# Shaping a nanobody interface against a helix-turn-helix regulator

The target is a helix-turn-helix transcriptional regulator from Eubacteriales: MDYKKLKGARVAKGFTQEDMAEKLDISTKTYNRKELGIVEFNRREIAELVKALDLTNDEAGEIFLI

The starting binder is a nanobody (VHH): QVQLQESGGGLVQAGGSLRLSCAASGGRITFPLMGWFRQAPGKEREFVAASNGSGGSTYYADSVRGRFTISRDNAKNTVYLEMNSLKPEDTAVYYCAADIFGTYYPYREDQYLFWGQGTQVTVSS

Co-folded model of the target and the binder:
């Protein structure tokens, strides 16, 4: 997972980490650790990120497959 | 937000037919891989059928081969499951599943990131 590209996509949408944590139903602390690459996102969380950030196939590939 | 929505489930007599639909809408994502899984009461969810490569390849569980047909309409971002010669053993909740990346193992549910809510199919004897 490319955590820098994930952060870039979040910031481009104007979302705070608190906003994202709410969307994933996790704590802001937990979201921060996941976005830093300390803790992995699970499958449900990845699907919610794709939805919340309105990603294209290419954007999702750049973030989650590489 | 992109969502998968199943329709077409219901009650049907053994030997009958149903056509399930699953439409993907509400986002900028397309799904090269779309498929169907089912879960009967008290059982694990199992693979039914998949369309990969935007419809270039199709896959079926042995239990449904020859009776079920998967097809898709890429313009509508929709996958269909035509179920013929239905048996009571086909009674289950049918889930639409999709993935944004092509996969080598379309029968594995861990290859699918997106899931619908499910539609009930009940086949009476």
């Amino acid at each position: 997972m490319d955590y820098k590209k994930l952060k870039g996509a979040r910031v481009a949408k104007g979302f705070t980490q608190e906003d994202m944590a709410e969307k994933l139903d996790i704590s802001t602390k937990t979201y921060n650790r996941k976005e830093l690459g300390i803790v992995e996102f699970n499958r449900r969380e990845i699907a919610e990120l794709v939805k919340a950030l309105d990603l294209t196939n290419d954007e999702a590939g750049e973030i989650f497959l590489i | 937000q992109v969502q998968l929505q199943e329709s077409g489930g219901g009650l049907v007599q053994a030997g009958g037919s149903l056509r399930l639909s699953c439409a993907a809408s509400g986002g900028r994502i397309t799904f090269p891989l779309m498929g169907w899984f089912r879960q009967a009461p008290g059982k694990e969810r199992e693979f039914v059928a998949a369309s990969n490569g935007s419809g270039g390849s199709t896959y079926y569980a042995d239990s449904v081969r020859g009776r079920f047909t998967i097809s898709r309409d890429n313009a509508k971002n929709t996958v269909y499951l035509e179920m013929n010669s239905l048996k009571p053993e086909d009674t289950a909740v049918y889930y639409c599943a999709a993935d944004i990346f092509g996969t080598y193992y379309p029968y594995r549910e861990d290859q699918y990131l997106f899931w619908g809510q499910g539609t009930q199919v009940t086949v009476s004897s």

Numbering runs sequentially along each chain and follows no antibody scheme. All structures and binding effects here are computed estimates that experiments would have to confirm.

The site runs along the target's helical residues R43, R44, I46, A47, V50 and K51, through a loop at D54 to T56, and on to N57, E59 and the chain's end at I66. It offers nonpolar surface flanked by charges. The nanobody initially places its CDR1 loop near D54 and N57, and its CDR3 loop along the helix. Each mutant is built from the best design so far, the incumbent, and compared with it.

## CDR1 and the target's loop

Assessed against the target, the I29T mutant shows a predicted loss in affinity. The binder's I29 rests against the target's V50, T56 and N57, whereas the threonine version cannot be placed reliably. A smaller, more polar side chain plausibly covers V50 less well.

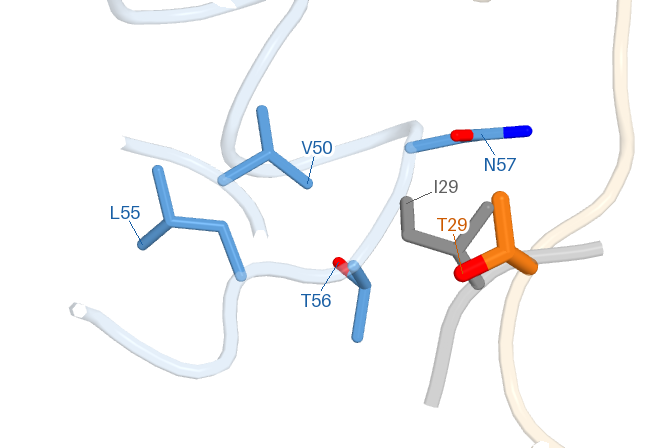
Close-up of I29T, with the old side chain in gray, the new one in orange, and target residues V50, L55, T56 and N57 in blue. The close-ups each come from a single predicted structure, whose polar contacts are dashed; some don't hold up in repeat predictions, and the text doesn't count them.

The replacement P32A is predicted to reduce affinity. The binder's P32 only grazes the target's N57, yet the mutant has no dependable binding geometry. So faint a contact does not explain the result, though an effect on loop shape is possible.

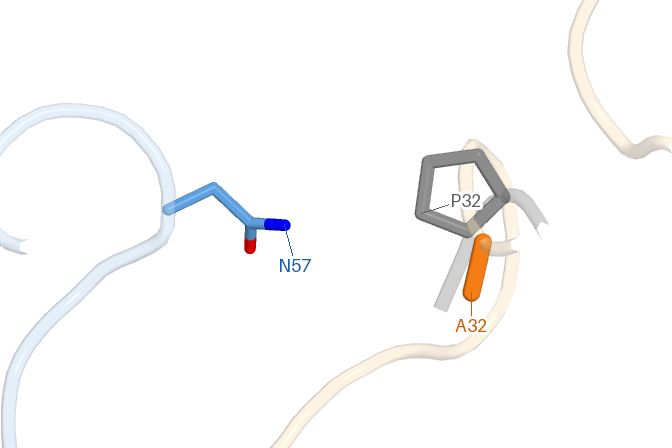
P32A laid onto the earlier design's pose, beside target residue N57.

For R28K+F114N, the computed change in binding is a decrease. The binder's R28 forms salt bridges with the target's D54 and E59 and hydrogen-bonds to the D54 backbone, while F114 covers the target's A47, V50 and K51. The mutant's placement is uncertain. Lysine keeps the charge but lacks arginine's broad hydrogen-bonding head, and asparagine gives up the ring, so either could be responsible.

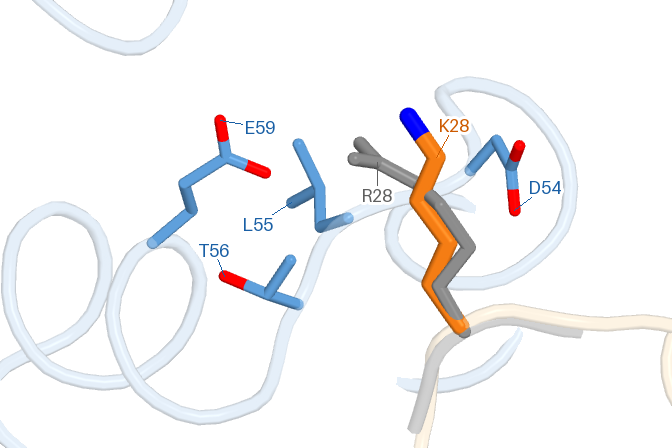
R28K with target residues D54, L55, T56 and E59.

Against the target, R28H+I29F+F114S is predicted to perform worse than the incumbent. No clear bound arrangement emerges. Histidine is short and mostly neutral, probably a poor partner for the target's D54 and E59. Phenylalanine also adds bulk near the target's V50, and serine removes nonpolar cover from the helix.

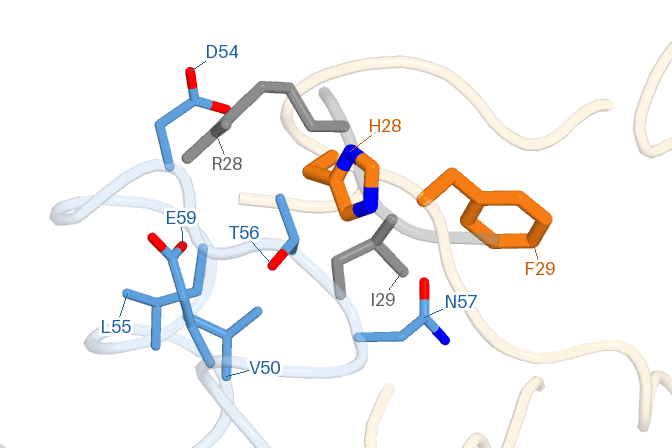
R28H and I29F laid onto the earlier design's pose, with target residues including V50, D54, N57 and E59.

With T30I+G53L, affinity is expected to rise, and this mutant becomes the incumbent. The binder's T30 hydrogen-bonds to the target's N57 through both backbone and side chain. I30 keeps only the backbone bond, so the hydroxyl appears dispensable. Position 53, in CDR2, has no lasting target contact as glycine or leucine. The contacts do not explain the gain, and neither replacement can be credited alone.

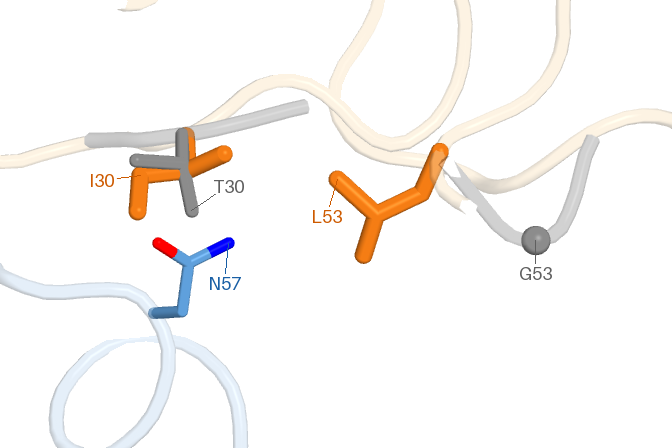
T30I and G53L, with target residue N57.

## CDR3 along the helix, and the neighboring loops

As for D99Y+Q111Y+F114Y, it is modelled to bind far more loosely. In the incumbent, D99 forms a salt bridge with the target's R43, the Q111 backbone hydrogen-bonds to that same arginine, and F114 lies on the target's A47 and K51. The mutant finds no convincing position. Loss of the charge pair and crowding by the tyrosines are both plausible causes.

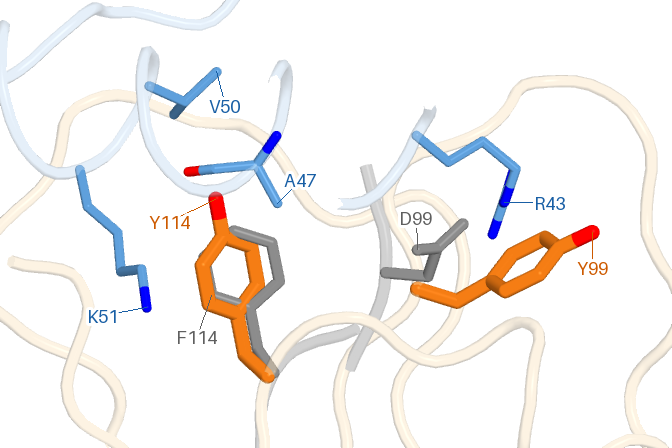
F114Y and D99Y laid onto the earlier design's pose, with target residues R43, A47, V50 and K51.

The I29M+I30H+L113W mutant shows a large predicted loss in affinity. Beforehand, the binder's I29 fits against the target's V50 and L55 to N57, I30 holds the backbone bond to N57, and L113 meets R43 and A47. Afterwards, no contacts can be trusted. Flexible methionine or bulky tryptophan may fit poorly, but their effects cannot be separated from that of histidine.

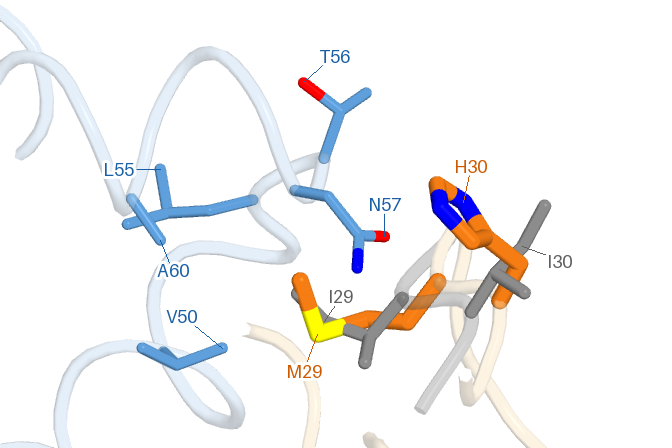
I29M and I30H with target residues V50, L55, T56, N57 and A60.

On its own, G56D is computed to lower affinity. Neither glycine nor aspartate at this CDR2 position keeps in touch with the target. Elsewhere, the binder's F101 shifts from the target's I66 to F64 and L65, and R28 loses its packing against D54. Any effect therefore seems indirect.

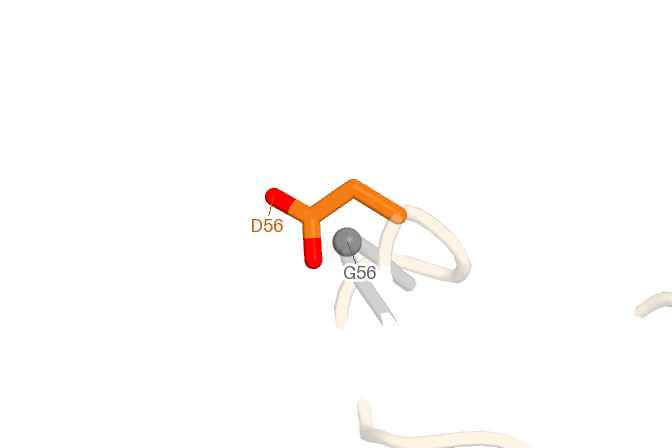
G56D, with no target residue close enough to be drawn.

For P32K+G56D+L113F, the predicted change in binding is an increase, and all three replacements pass into the new incumbent. The binder's L113 contacts the target's R43 and A47, and F113 keeps both while reaching R44. K32 brushes the target's I66, where proline had no stable contact, and D56 stays off the interface. The binder's I29 meanwhile loses contact with L55 and T56.

A flat ring can lie along arginine side chains while covering a small alanine, which makes F113 an attractive explanation, although this mutant does not isolate it. Notice also that G56D, unfavorable alone, is carried along: belonging to a better design does not show that a replacement helps.

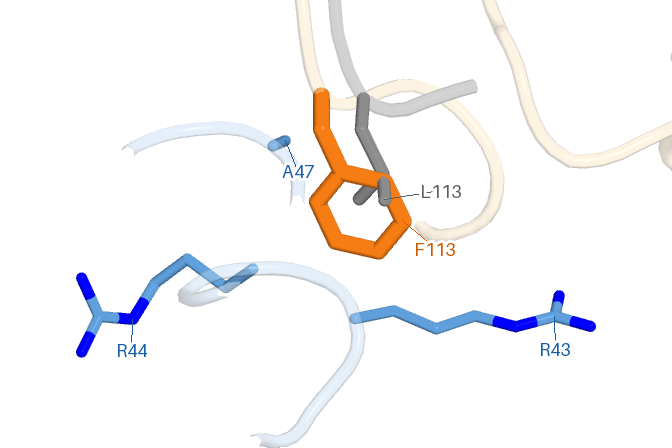
L113F with target residues R43, R44 and A47.

## The acidic patch and the arginine pair

Against the target, R28H+I30N+Q111T is predicted to fare far worse than the incumbent. The binder's H28 still touches the target's T56 and hydrogen-bonds to D54, but arginine's salt bridges to D54 and E59 are gone, as are the backbone-mediated bonds with D54. N30 retains the backbone bond to the target's N57, and T111, like glutamine, only skims R43. The contacts thus point to position 28 as the likeliest cause.

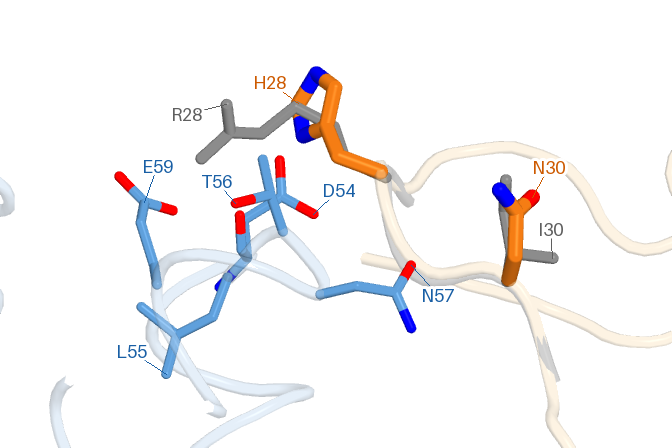
R28H and I30N with target residues D54, L55, T56, N57 and E59.

With I29L+G102D+F113L, affinity is expected to fall sharply. The binder's L29 keeps the target's V50 and N57 and adds T56, while position 102 remains out of steady contact. L113 keeps the target's R43 but trades R44 and A47 for I46.

The interface also rearranges. The binder's F101 leaves R43 and I46 and picks up A60, Q1 loses K51, F114 gains V50, and the I100 backbone bonds to N57. New contacts evidently need not mean better predicted binding. The result fits a preference for phenylalanine at 113, though the other replacements may contribute.

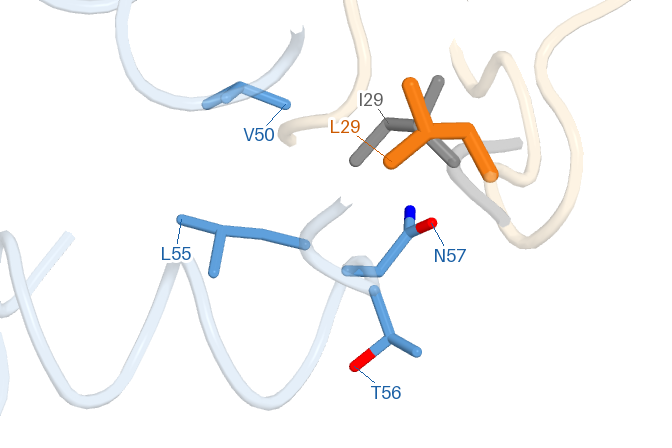
I29L with target residues V50, L55, T56 and N57.

Assessed against the target, I29Y+F101Q+F113W gives a large computed loss in affinity. The incumbent's F101 nestles against the target's R43, I46 and I66, a largely nonpolar setting that glutamine probably suits poorly. The other replacements enlarge side chains already lying against the target, and the mutant has no reliable docking arrangement.

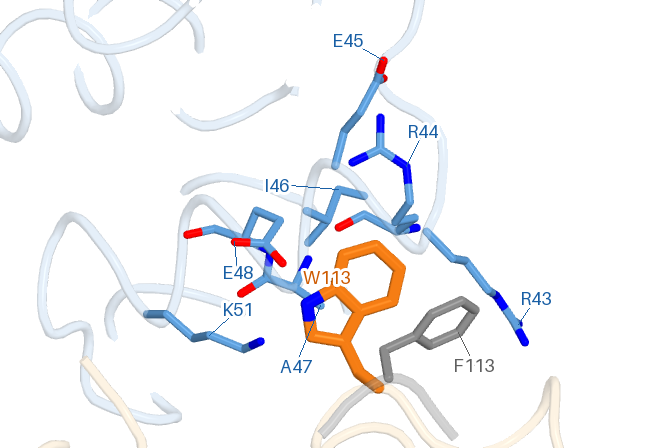
F113W laid onto the earlier design's pose, with target residues R43 to E48 and K51.

The pair R28Y+F113Q is predicted to be strongly affinity-reducing. Tyrosine cannot supply the positive charge that the target's D54 and E59 pair with, and glutamine removes the ring from its R43, R44 and A47. Both ends of the interface are altered at once, which may be why the bound position is left unresolved.

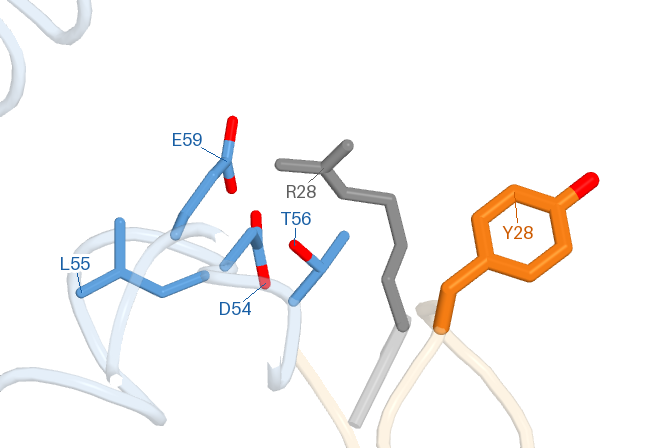
R28Y with target residues D54, L55, T56 and E59.

For I30F+F113W, the modelled change in binding is a steep decrease. The binder's I30 bonds to the target's N57 through its backbone and F113 lies on the helix, but the mutant cannot be positioned with any certainty. Every mutant containing W113 has fared badly, suggesting a size limit, although tryptophan is never tested alone.

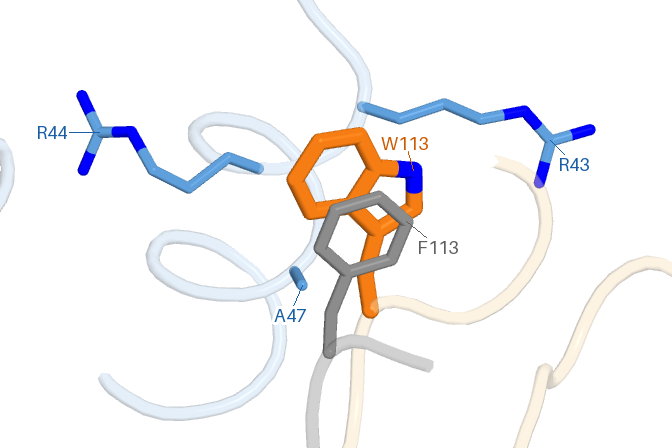
F113W with target residues R43, R44 and A47.

Against the target, R28P+F113Q is expected to do far worse than the incumbent. No trustworthy complex results. Proline has neither arginine's charge nor a backbone NH, so it could undo both the salt bridges and the hydrogen bonding around the target's D54. Glutamine again takes the aromatic surface away from the target's R43 and R44.

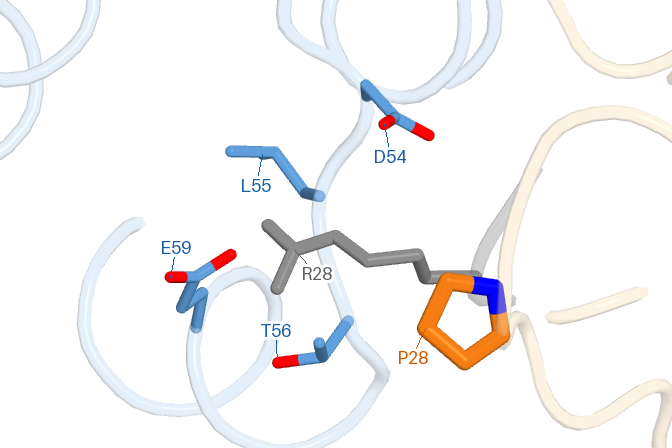
R28P laid onto the earlier design's pose, with target residues D54, L55, T56 and E59.

## The aromatic contacts and their surroundings

With Y107D, predicted affinity stays about where it is, and the incumbent is retained. This CDR3 position makes no persistent target contact with either side chain, which may be why so drastic a chemical change is tolerated.

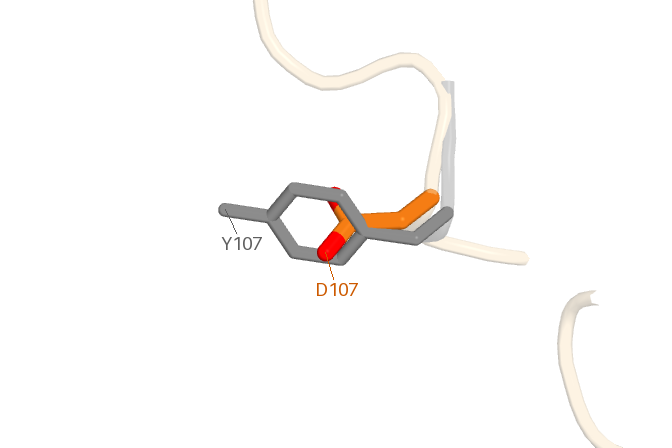
Y107D, with no target residue near enough to be shown.

As for I29N+F101Q+F113Q, it is computed to bind much more weakly. Polar amides replace the binder's hydrophobic contacts with the target's V50, I46, I66 and A47, and no well-defined binding mode remains. Burying amides without hydrogen-bond partners is costly, a reasonable explanation for the combined loss.

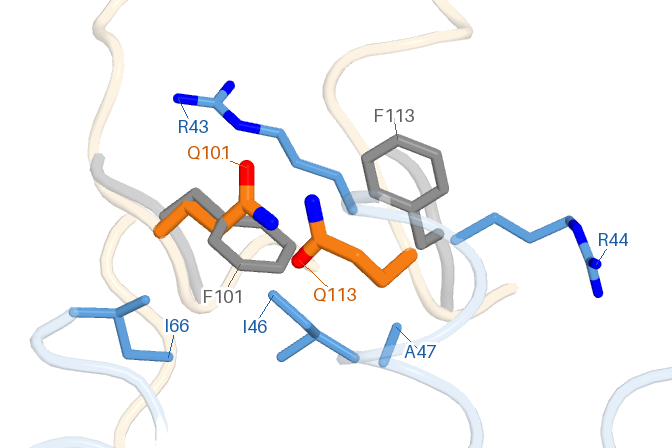
F101Q and F113Q laid onto the earlier design's pose, with target residues R43, R44, I46, A47 and I66.

The L33Y mutant shows a predicted gain in affinity and becomes the incumbent. Here a single replacement earns the credit, yet neither leucine nor tyrosine at this CDR1 position steadily touches the target. Tyrosine might support the binding loops from within the nanobody, but the contacts offer no explanation.

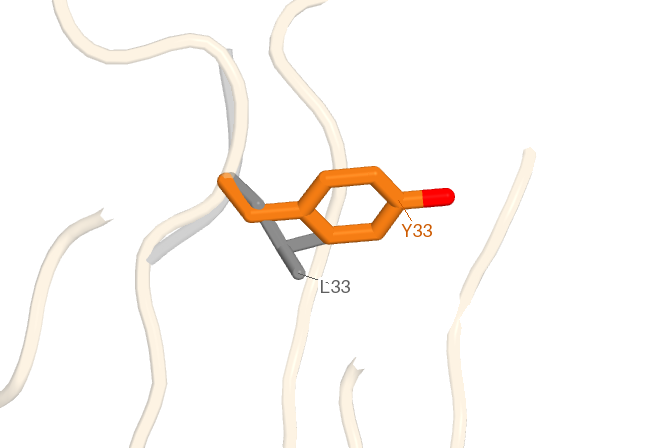
L33Y, with no target residue within drawing range.

## The whole interface

The best design overall carries T30I+P32K+L33Y+G53L+G56D+L113F: QVQLQESGGGLVQAGGSLRLSCAASGGRIIFKYMGWFRQAPGKEREFVAASNLSGDSTYYADSVRGRFTISRDNAKNTVYLEMNSLKPEDTAVYYCAADIFGTYYPYREDQYFFWGQGTQVTVSS

It is predicted to bind far better than the starting nanobody, and its interface is modelled with confidence.

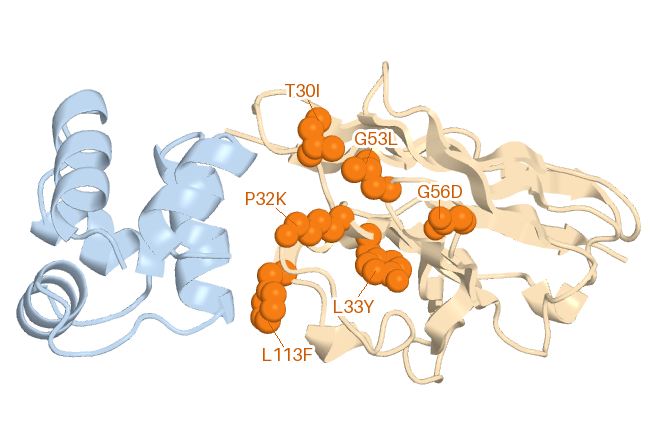
The final complex, with the target in pale blue, the binder in pale orange, and side chains that differ from the start as orange spheres.

In CDR1, the predictions favor arginine at binder position 28, pairing with the target's D54 and E59, and isoleucine at 29, against V50 and N57. Position 30 supplies a backbone hydrogen bond to N57 and does not appear to need a polar side chain.

In CDR3, they favor hydrophobic cover for the target's helix: I100 on V50, F101 on R43, I46 and the nearby I66, F113 on R43, R44 and A47, and F114 on A47 and K51. The binder's framework residue Q1 also meets K51. Away from direct contact, tyrosine is preferred to leucine at binder position 33.

The predictions argue against replacing the binder's R28, putting polar side chains at 29, 101, 113 or 114, and introducing larger rings at 29 or 113. Most of these warnings come from combined replacements, so they are firmer as a pattern than for any single position. The favored binder anchors an arginine on the acidic patch and lays phenylalanine-sized rings along the helix.